Designing a minibinder against a stage 0 sporulation protein A homolog

The target is a stage 0 sporulation protein A homolog from Bacillota, possibly a single domain of it.

Target sequence: MRKILIADDEISLRFLISETLDDDDSEIYQAKDGQEALELVYEKKPDLLILDVMMPKLTGYEVIEKLGTDKGNMKIMLLTAKAQLSDREKAMESGADYFLTKPFSPMELLDKVDNIFQLHSKKEEEL

Starting binder sequence: PSLRRLIRLFIKIALRVIDELEEIIEAADDDDDEEVRRKIRILRQYLEWLRRLIVDIEEEMRRQ

Computed backbone of the complex, before any changes:
């Protein structure tokens, strides 16, 4: 069972990401801001946090910083704006594991998430 | 992802668009201009996603 938390303040994008990723093997949670994202990380212990950078209360970067080592084995995928050099450098230094640049298609999202879970499963087998 | 999964996603989003349109009509009937504007912004994002999904479906149909 894949536990996925989607943190984004845009209702429409949260819906679209949730419906795109919805399947029988996934349990999907939604957060409308960075504070709720933090709370749900601790409550639900998701396997993947899909995290928008620009959110009210706490930005995506601030969420990552506040988690610190509490992130554990959870993977974080940042949703980033079209790459300006400074945005790419900041995302790379943030502690996120993966990145997806807006705008993206349903196929790009599905492929990226499926790849993340294949790599996670493979790593567990090697341990 | 399978063509069937992509078509199911298209249907889900299309049904949401229909619901949003009905809600826009209700907000307009209530003279709630701010709610109308808010829902139009949401609708534009759903329509953009549908456009991209149509491209994905067409490409997957060519692979089948």
């Amino acid at each position: 069972m894949r536990k996925i938390l989607i943190a984004d303040d845009e209702i429409s994008l949260r819906f679209l990401i949730s419906e795109t990723l919805d399947d029988d093997d996934s349990e999907i949670y939604q957060a409308k801001d960075g504070q709720e994202a933090l709370e749900l990380v601790y409550e639900k212990k998701p396997d993947l946090l899909i995290l928008d950078v620009m959110m009210p209360k706490l930005t995506g970067y601030e969420v990552i910083e506040k988690l610190g080592t509490d992130k554990g084995n959870m993977k974080i995928m940042l949703l980033t704006a079209k790459a300006q050099l400074s945005d790419r450098e900041k995302a790379m230094e943030s502690g996120a594991d993966y990145f997806l640049t807006k705008p993206f298609s349903p196929m790009e999202l599905l492929d990226k998430v499926d790849n993340i879970f294949q790599l996670h499963s493979k790593k567990e087998e090697e341990l | 992802p399978s063509l069937r999964r992509l078509i199911r996603l298209f249907i889900k989003i299309a049904l949401r668009v229909i619901d949003e349109l009905e809600e826009i009509i209700e907000a307009a009937d209530d003279d709630d201009d701010e709610e109308v504007r808010r829902k139009i912004r949401i609708l534009r994002q759903y329509l953009e996603w549908l456009r991209r999904l149509i491209v994905d479906i067409e490409e997957e149909m060519r692979r089948q």

All structures and binding effects here are computed predictions, with no experimental measurement behind them.

The first mutant, Y46F in binder helix 2, is predicted to be neutral. Y46 rests against target S12, F15 and L16, and phenylalanine keeps those contacts, with a few shifts elsewhere. This suggests that the tyrosine hydroxyl adds little. The starting sequence remains the working design.

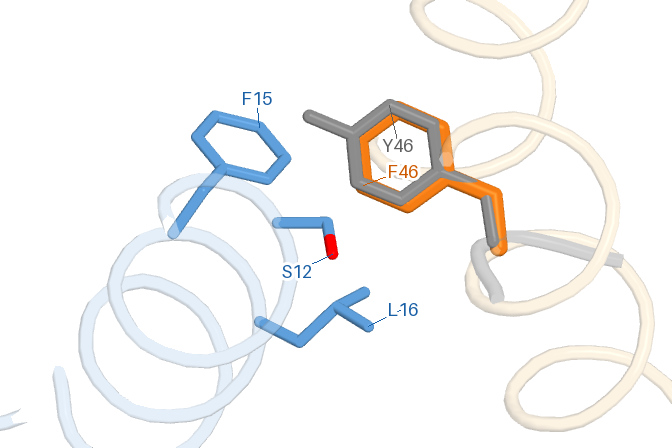
Binder change Y46F beside target S12, F15 and L16, with the old side chain in gray, the new one in orange and target residues in blue. Only one of the repeated predictions is pictured each time, with dashes for its possible hydrogen bonds; the text counts only contacts that most of the models share.

Combining L9E in helix 1 with R38F, Y46F and L53V in helix 2 gives a far poorer predicted binder. Beforehand, binder L9 touches target E19 and T20, binder L53 touches target P106, and binder R38 has no stable partner. The mutant cannot be placed reliably, so its contacts are unknown. A glutamate near target E19 could be repelled, but no single change can be blamed.

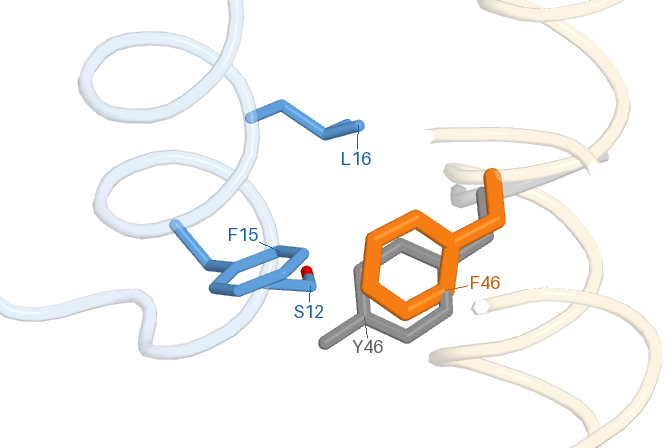
The Y46F change in this combination, with target S12, F15 and L16.

W49K, in helix 2, is predicted to bind far better and becomes the working design. The tryptophan lies against target L13, L16, F104 and P106. Lysine gives up the latter two but still meets both leucines, while forming a salt bridge with target E10 and a hydrogen bond to target S12. It probably suits this site because its hydrocarbon stem can cover nonpolar surface while its charged tip reaches polar partners. Helix 1 adjusts too: binder R5 trades its salt bridge with target D23 for contact with target L110, binder L6 gains target P106 and M107, and binder P1 loses its contacts.

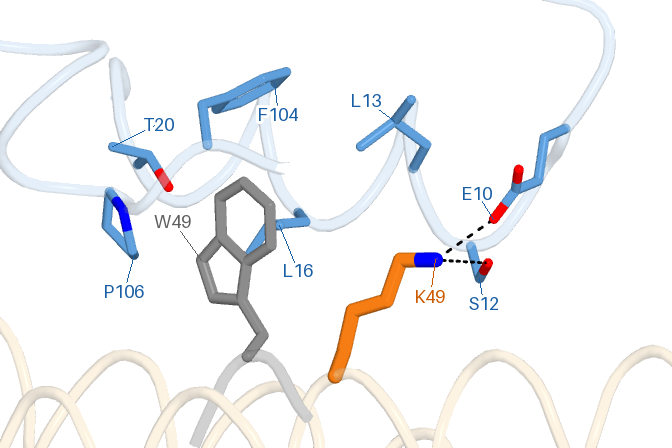
W49K among target E10, S12, L13, L16, F104 and P106.

S2M, near the start of helix 1, ranks worse than the working design. Serine and methionine both touch target M107, so the larger side chain finds no new partner. Meanwhile, binder I42 loses target I11 and binder L53 loses target P106, which may reflect a less favorable seating of helix 2.

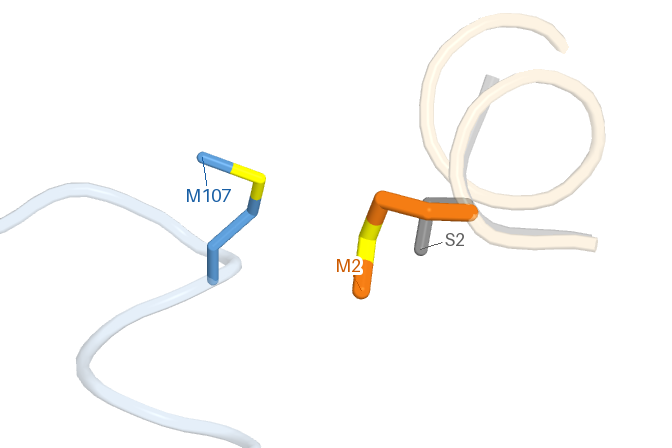
S2M next to target M107.

L53I, in helix 2, underperforms in silico by a wide margin. Isoleucine keeps the leucine's contact with target P106 and adds target L16, which binder I13 also gains. However, binder L6 loses target P106 and binder I42 loses target I11. This mixed exchange does not readily explain so large a drop.

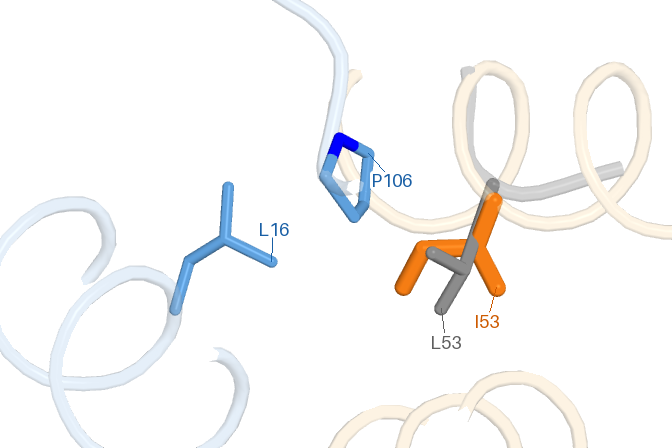
L53I with target L16 and P106, the old binder laid onto the new pose.

A mutant carrying L6V in helix 1 and Q45D, Y46W and D56R in helix 2 ranks far worse. It has no dependable modelled position, leaving only the old contacts as a guide. Binder Q45 touches target E10 and hydrogen-bonds to target S12, so aspartate could bring like charges together. Tryptophan might also crowd the space that binder Y46 occupies beside target S12 and F15. Neither idea is tested separately.

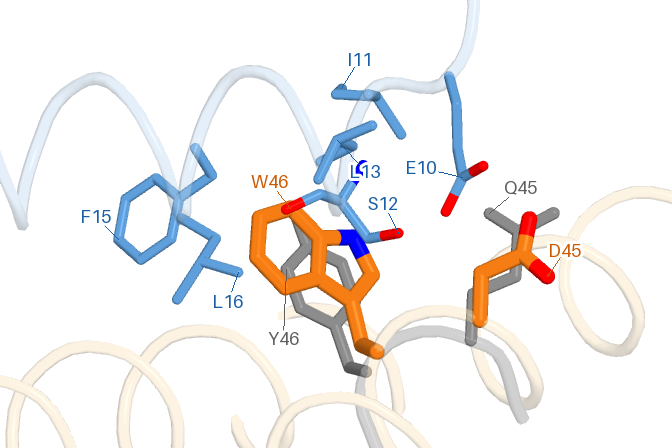
Y46W and Q45D near target E10, S12, F15 and L16, with the mutant laid onto the earlier design's pose.

Together, S2M and D19E in helix 1 and Q45G and R52I in helix 2 make a better predicted binder, and all four enter the working design. Binder M2 now reaches target L110 as well as M107. Binder I52 lies on target S105, whereas the arginine touched target P103, and binder D56 gains hydrogen bonds to target S105 and the backbone of target M107. Binder K12 picks up target F15, while binder L6 loses target P106.

Glycine at binder position 45 gives up the hydrogen bond to target S12, and binder position 19 stays off the interface. The new bonds from binder D56 may outweigh the losses, though credit cannot go to any one change. S2M was unfavorable alone, so its effect either depends on its companions or is offset by them.

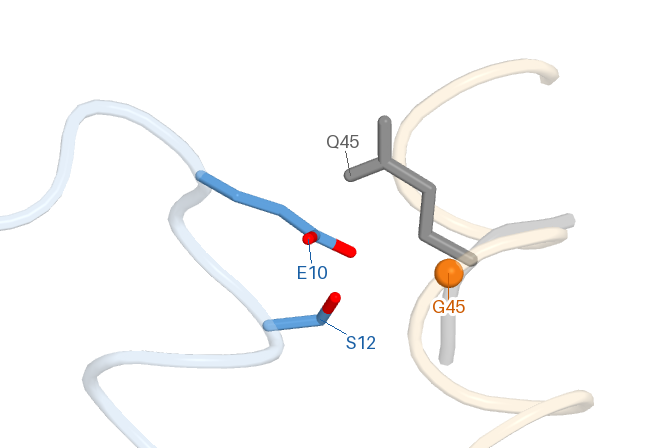
Q45G beside target E10 and S12.

M2F, R5K and L9M in helix 1, made with Y46R in helix 2, are predicted to be strongly deleterious. No trustworthy pose emerges. In the working design, binder M2 covers target M107 and L110, binder R5 hydrogen-bonds to the backbone of target T20, binder L9 meets target E19, T20 and P106, and binder Y46 meets target S12 and F15. Disturbing all these sites together may leave too little to hold the binder in place.

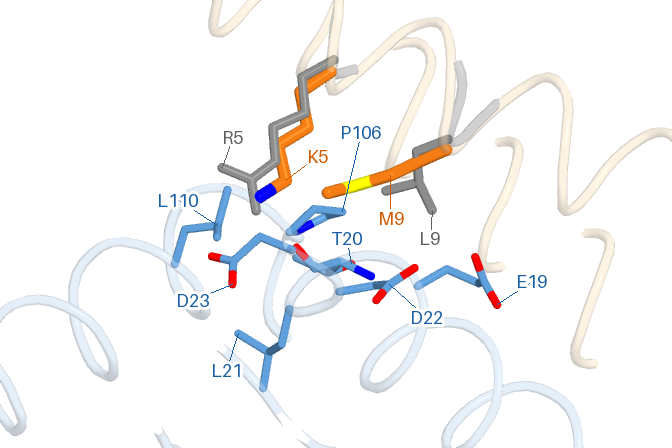
R5K and L9M near target E19, T20, P106 and L110, with the mutant laid onto the earlier design's pose.

With K12Y in helix 1, the design is predicted to bind worse. Tyrosine still lies against target F15 and E19, but it cannot reproduce the lysine's salt bridge to that glutamate. Since the other contacts hold, the missing charge pair is the likeliest cause.

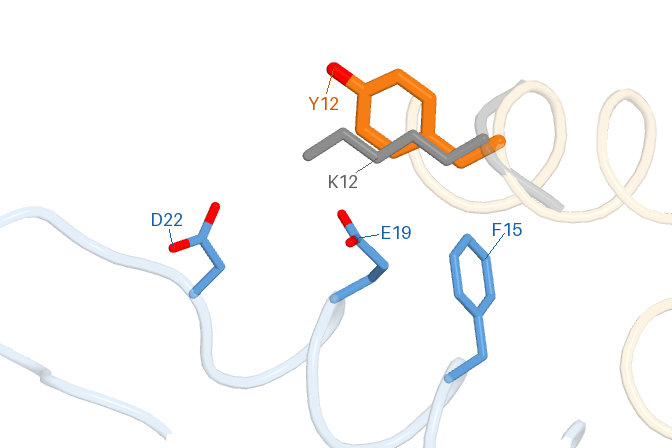
K12Y with target F15, E19 and D22.

The combination of R5D, K12R and I13S in helix 1 with K49R in helix 2 ranks far worse. Its placement is too uncertain to read contacts from. Aspartate cannot donate the hydrogen bond that binder R5 gives the backbone of target T20, and serine offers target F15 less nonpolar surface than binder I13 does. The arginines keep the charges that pair with target E19 and E10, but with bulkier tips. Any of these could contribute.

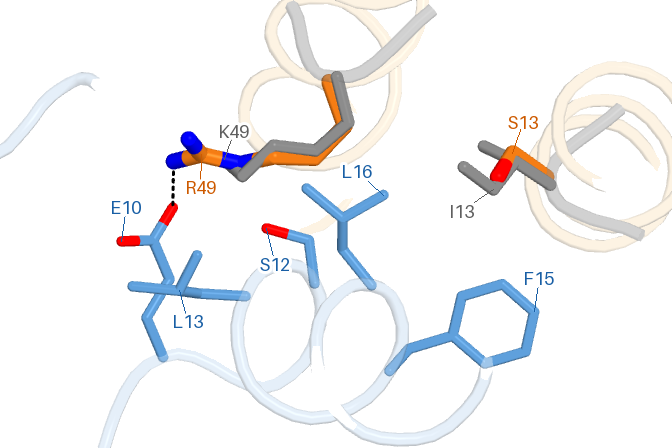
K49R and I13S with target E10, S12, L13, F15 and L16.

R16K, in helix 1, ranks about level with the working design and is not kept. Both side chains lean on target F15. A long stem against the ring seems sufficient, with no evident need for arginine's particular head group.

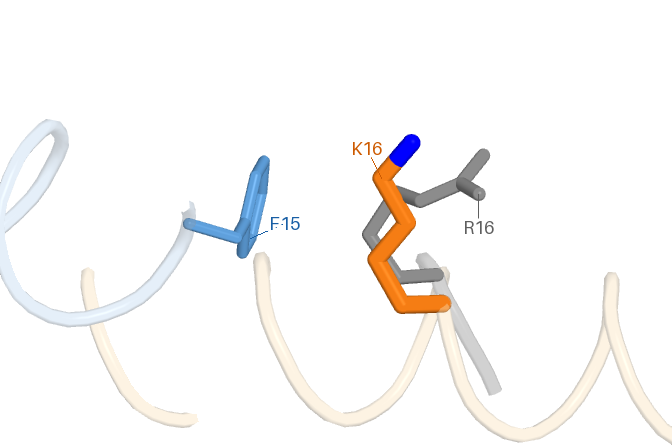
R16K beside target F15.

I13M in helix 1, joined by K49M, I52M and E60S in helix 2, yields a far poorer predicted binder. Some packing expands: binder M13 adds target L16, and binder M52 adds target P103 and F104. Binder M49 still touches target S12, L13 and L16, but loses the salt bridge to target E10 and the hydrogen bond to target S12. Binder position 60 gives up only a glancing contact with target M107. The lost polar bonds are a plausible cause, although K49M is not tested alone.

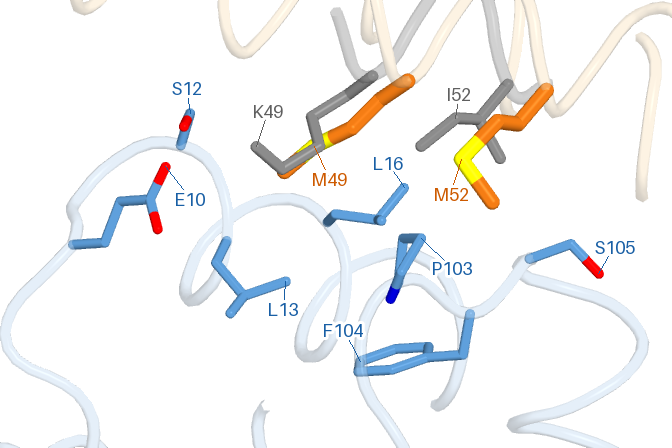
K49M and I52M with target E10, S12, L13, L16, P103, F104 and S105.

The mutant with L6M and K12F in helix 1 and I52F and R63L in helix 2 is predicted to bind far worse. It settles into no reliable arrangement on the target. Phenylalanine at binder position 12 cannot form a salt bridge with target E19, echoing K12Y. The larger loss here may also involve altered packing where binder L6 meets target M107 or binder I52 meets target S105.

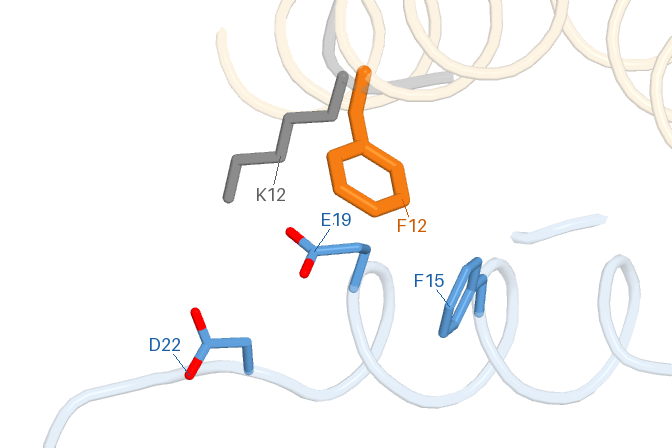
K12F with target F15, E19 and D22.

L53T, in helix 2, outperforms the working design in silico and is carried forward. Leucine sits against target P106, whereas the smaller, more polar threonine only brushes target L16 and P106. No new bond accounts for the gain. Reduced bulk may let the surrounding interface settle more comfortably. Branching near the backbone cannot be the whole explanation, because isoleucine shares that feature and ranked far worse in an earlier background.

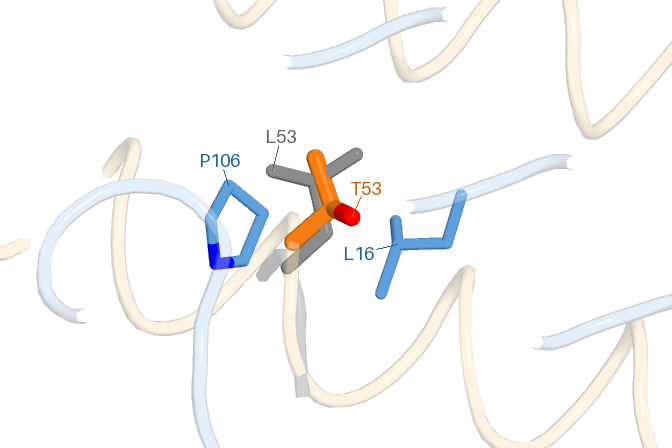
L53T beside target L16 and P106.

L9A, in helix 1, is predicted to be strongly deleterious. Binder L9 now spans target L16, E19 and P106, linking two parts of the target surface. Alanine merely grazes target E19 and T20. It probably leaves a gap that a new contact between binder E59 and target M107 cannot make up for.

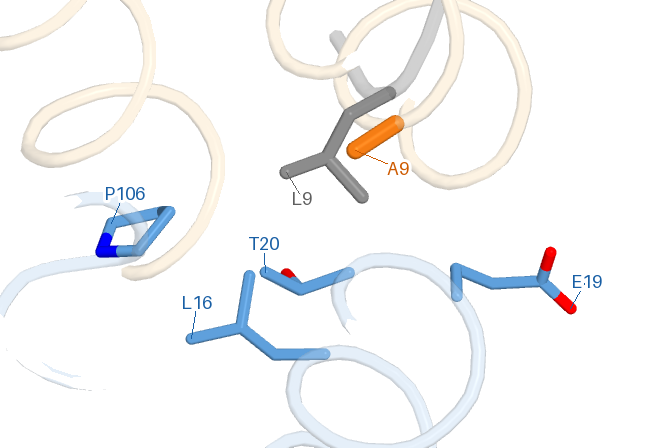
L9A with target L16, E19, T20 and P106.

L9Y, at the same position, ranks far worse. Tyrosine retains the leucine's partners and adds target T20, but its neighbors rearrange. Binder R5 loses its hydrogen bond to the backbone of target T20, and binder K12 and I13 both leave target F15. Salt bridges appear from binder R5 to target D114 and from binder K12 to target D22, without rescuing the result. Taken with L9A, this suggests a site sensitive to size and shape.

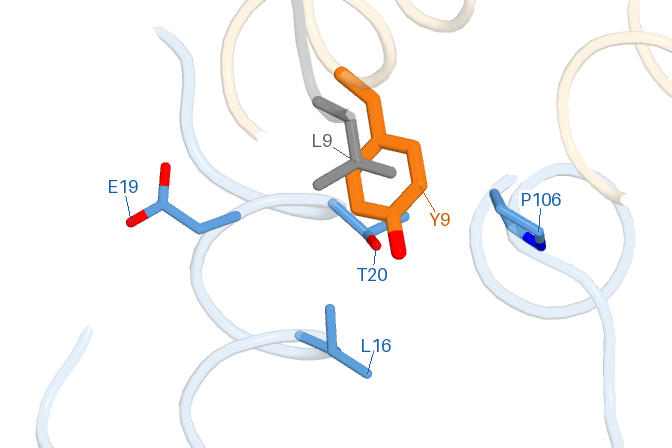
L9Y with target L16, E19, T20 and P106.

Pairing L9P in helix 1 with Y46V, I52F and E60D in helix 2 produces a far poorer predicted binder. Binder P9 no longer reaches target L16 or P106, and binder V46 leaves target F15 and scarcely meets target S12. Binder F52 shifts to target P103, and binder R5 again loses its hydrogen bond to target T20. Thinner packing and proline's tendency to disrupt helices are both reasonable suspects.

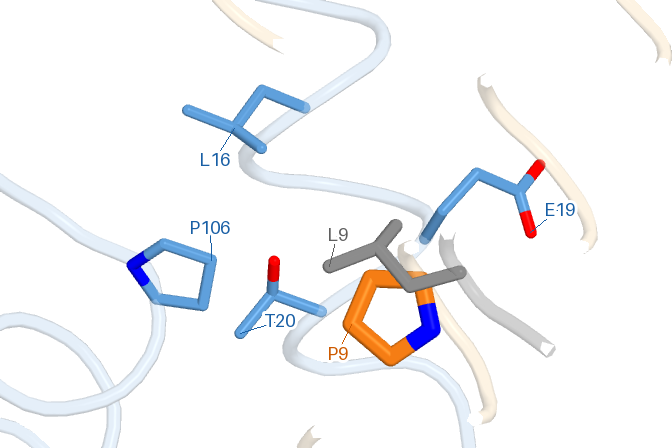
L9P with target L16, E19, T20 and P106.

L6E and I13L in helix 1, together with Y46Q and R63I in helix 2, underperform heavily in silico. Binder L13 adds target L16, but binder E6 keeps only a faint contact with target M107. Binder Q46 loses target F15, and binder K49 loses its hydrogen bond to target S12. Replacing a leucine and an aromatic ring with polar side chains probably leaves nonpolar target surface poorly covered, though the effects cannot be separated.

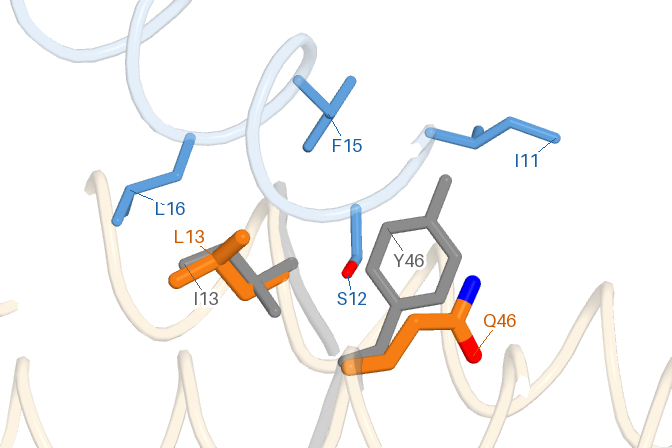
I13L and Y46Q with target I11, S12, F15 and L16.

I11V, in binder helix 1, is predicted to be neutral and is not adopted. Neither side chain makes a lasting contact with the target, which fits the lack of effect from removing a little bulk.

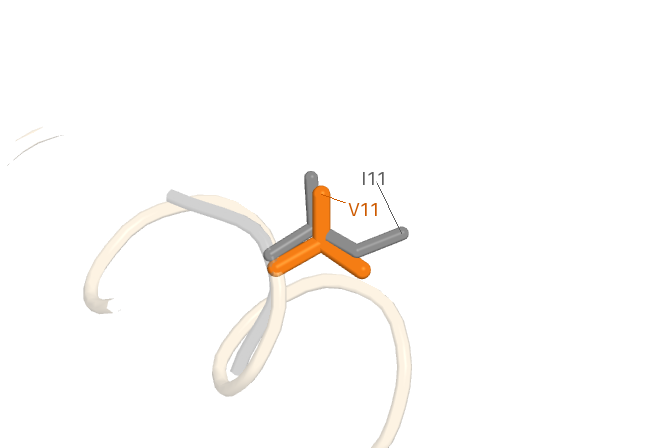
Binder change I11V, with no target residue close enough to be drawn.

The best design overall carries S2M, D19E, Q45G, W49K, R52I and L53T. It is predicted to bind far better than the start, and its interface is modelled with confidence.

Final binder sequence: PMLRRLIRLFIKIALRVIEELEEIIEAADDDDDEEVRRKIRILRGYLEKLRITIVDIEEEMRRQ

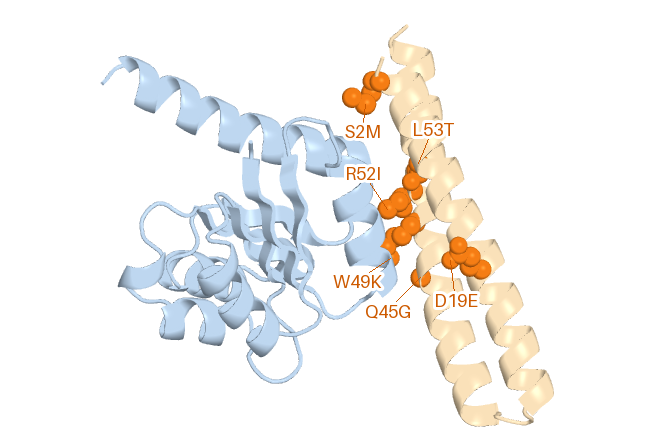
The whole final complex, with the target in pale blue, the binder in pale orange and side chains that differ from the start as orange spheres.

Against this target, the predictions favor nonpolar packing combined with well-placed positive charges. The clearest preference is lysine at binder position 49, which lies across target L13 and L16 while bonding to target E10 and S12. Lysine is also favored at binder position 12, where it pairs with target E19. Binder position 9 does best with leucine, a medium-sized nonpolar side chain bridging target L16 and P106.

Around these, the favored design covers target F15 with an aromatic ring at binder position 46, isoleucine at 13, and arginine or lysine at 16. At the other end, binder M2 and L6 cover target M107, and binder I52 rests on target S105. Binder R5 hydrogen-bonds to the backbone of target T20, and binder D56 to target S105 and the backbone of target M107. Support for these residues at the far end comes mostly from modelled contacts and combined changes, so it is less certain. At binder position 53, the smaller threonine is preferred to leucine.

The predictions argue against alanine or tyrosine at binder position 9, isoleucine at 53, and aromatic replacements for the lysines at 12 and 49. More tentatively, they discourage losing the ring at binder position 46, putting proline within helix 1, or setting acidic side chains against target E10 and E19. Extra packing alone does not reliably improve a design's rank, particularly when it costs one of the lysine salt bridges.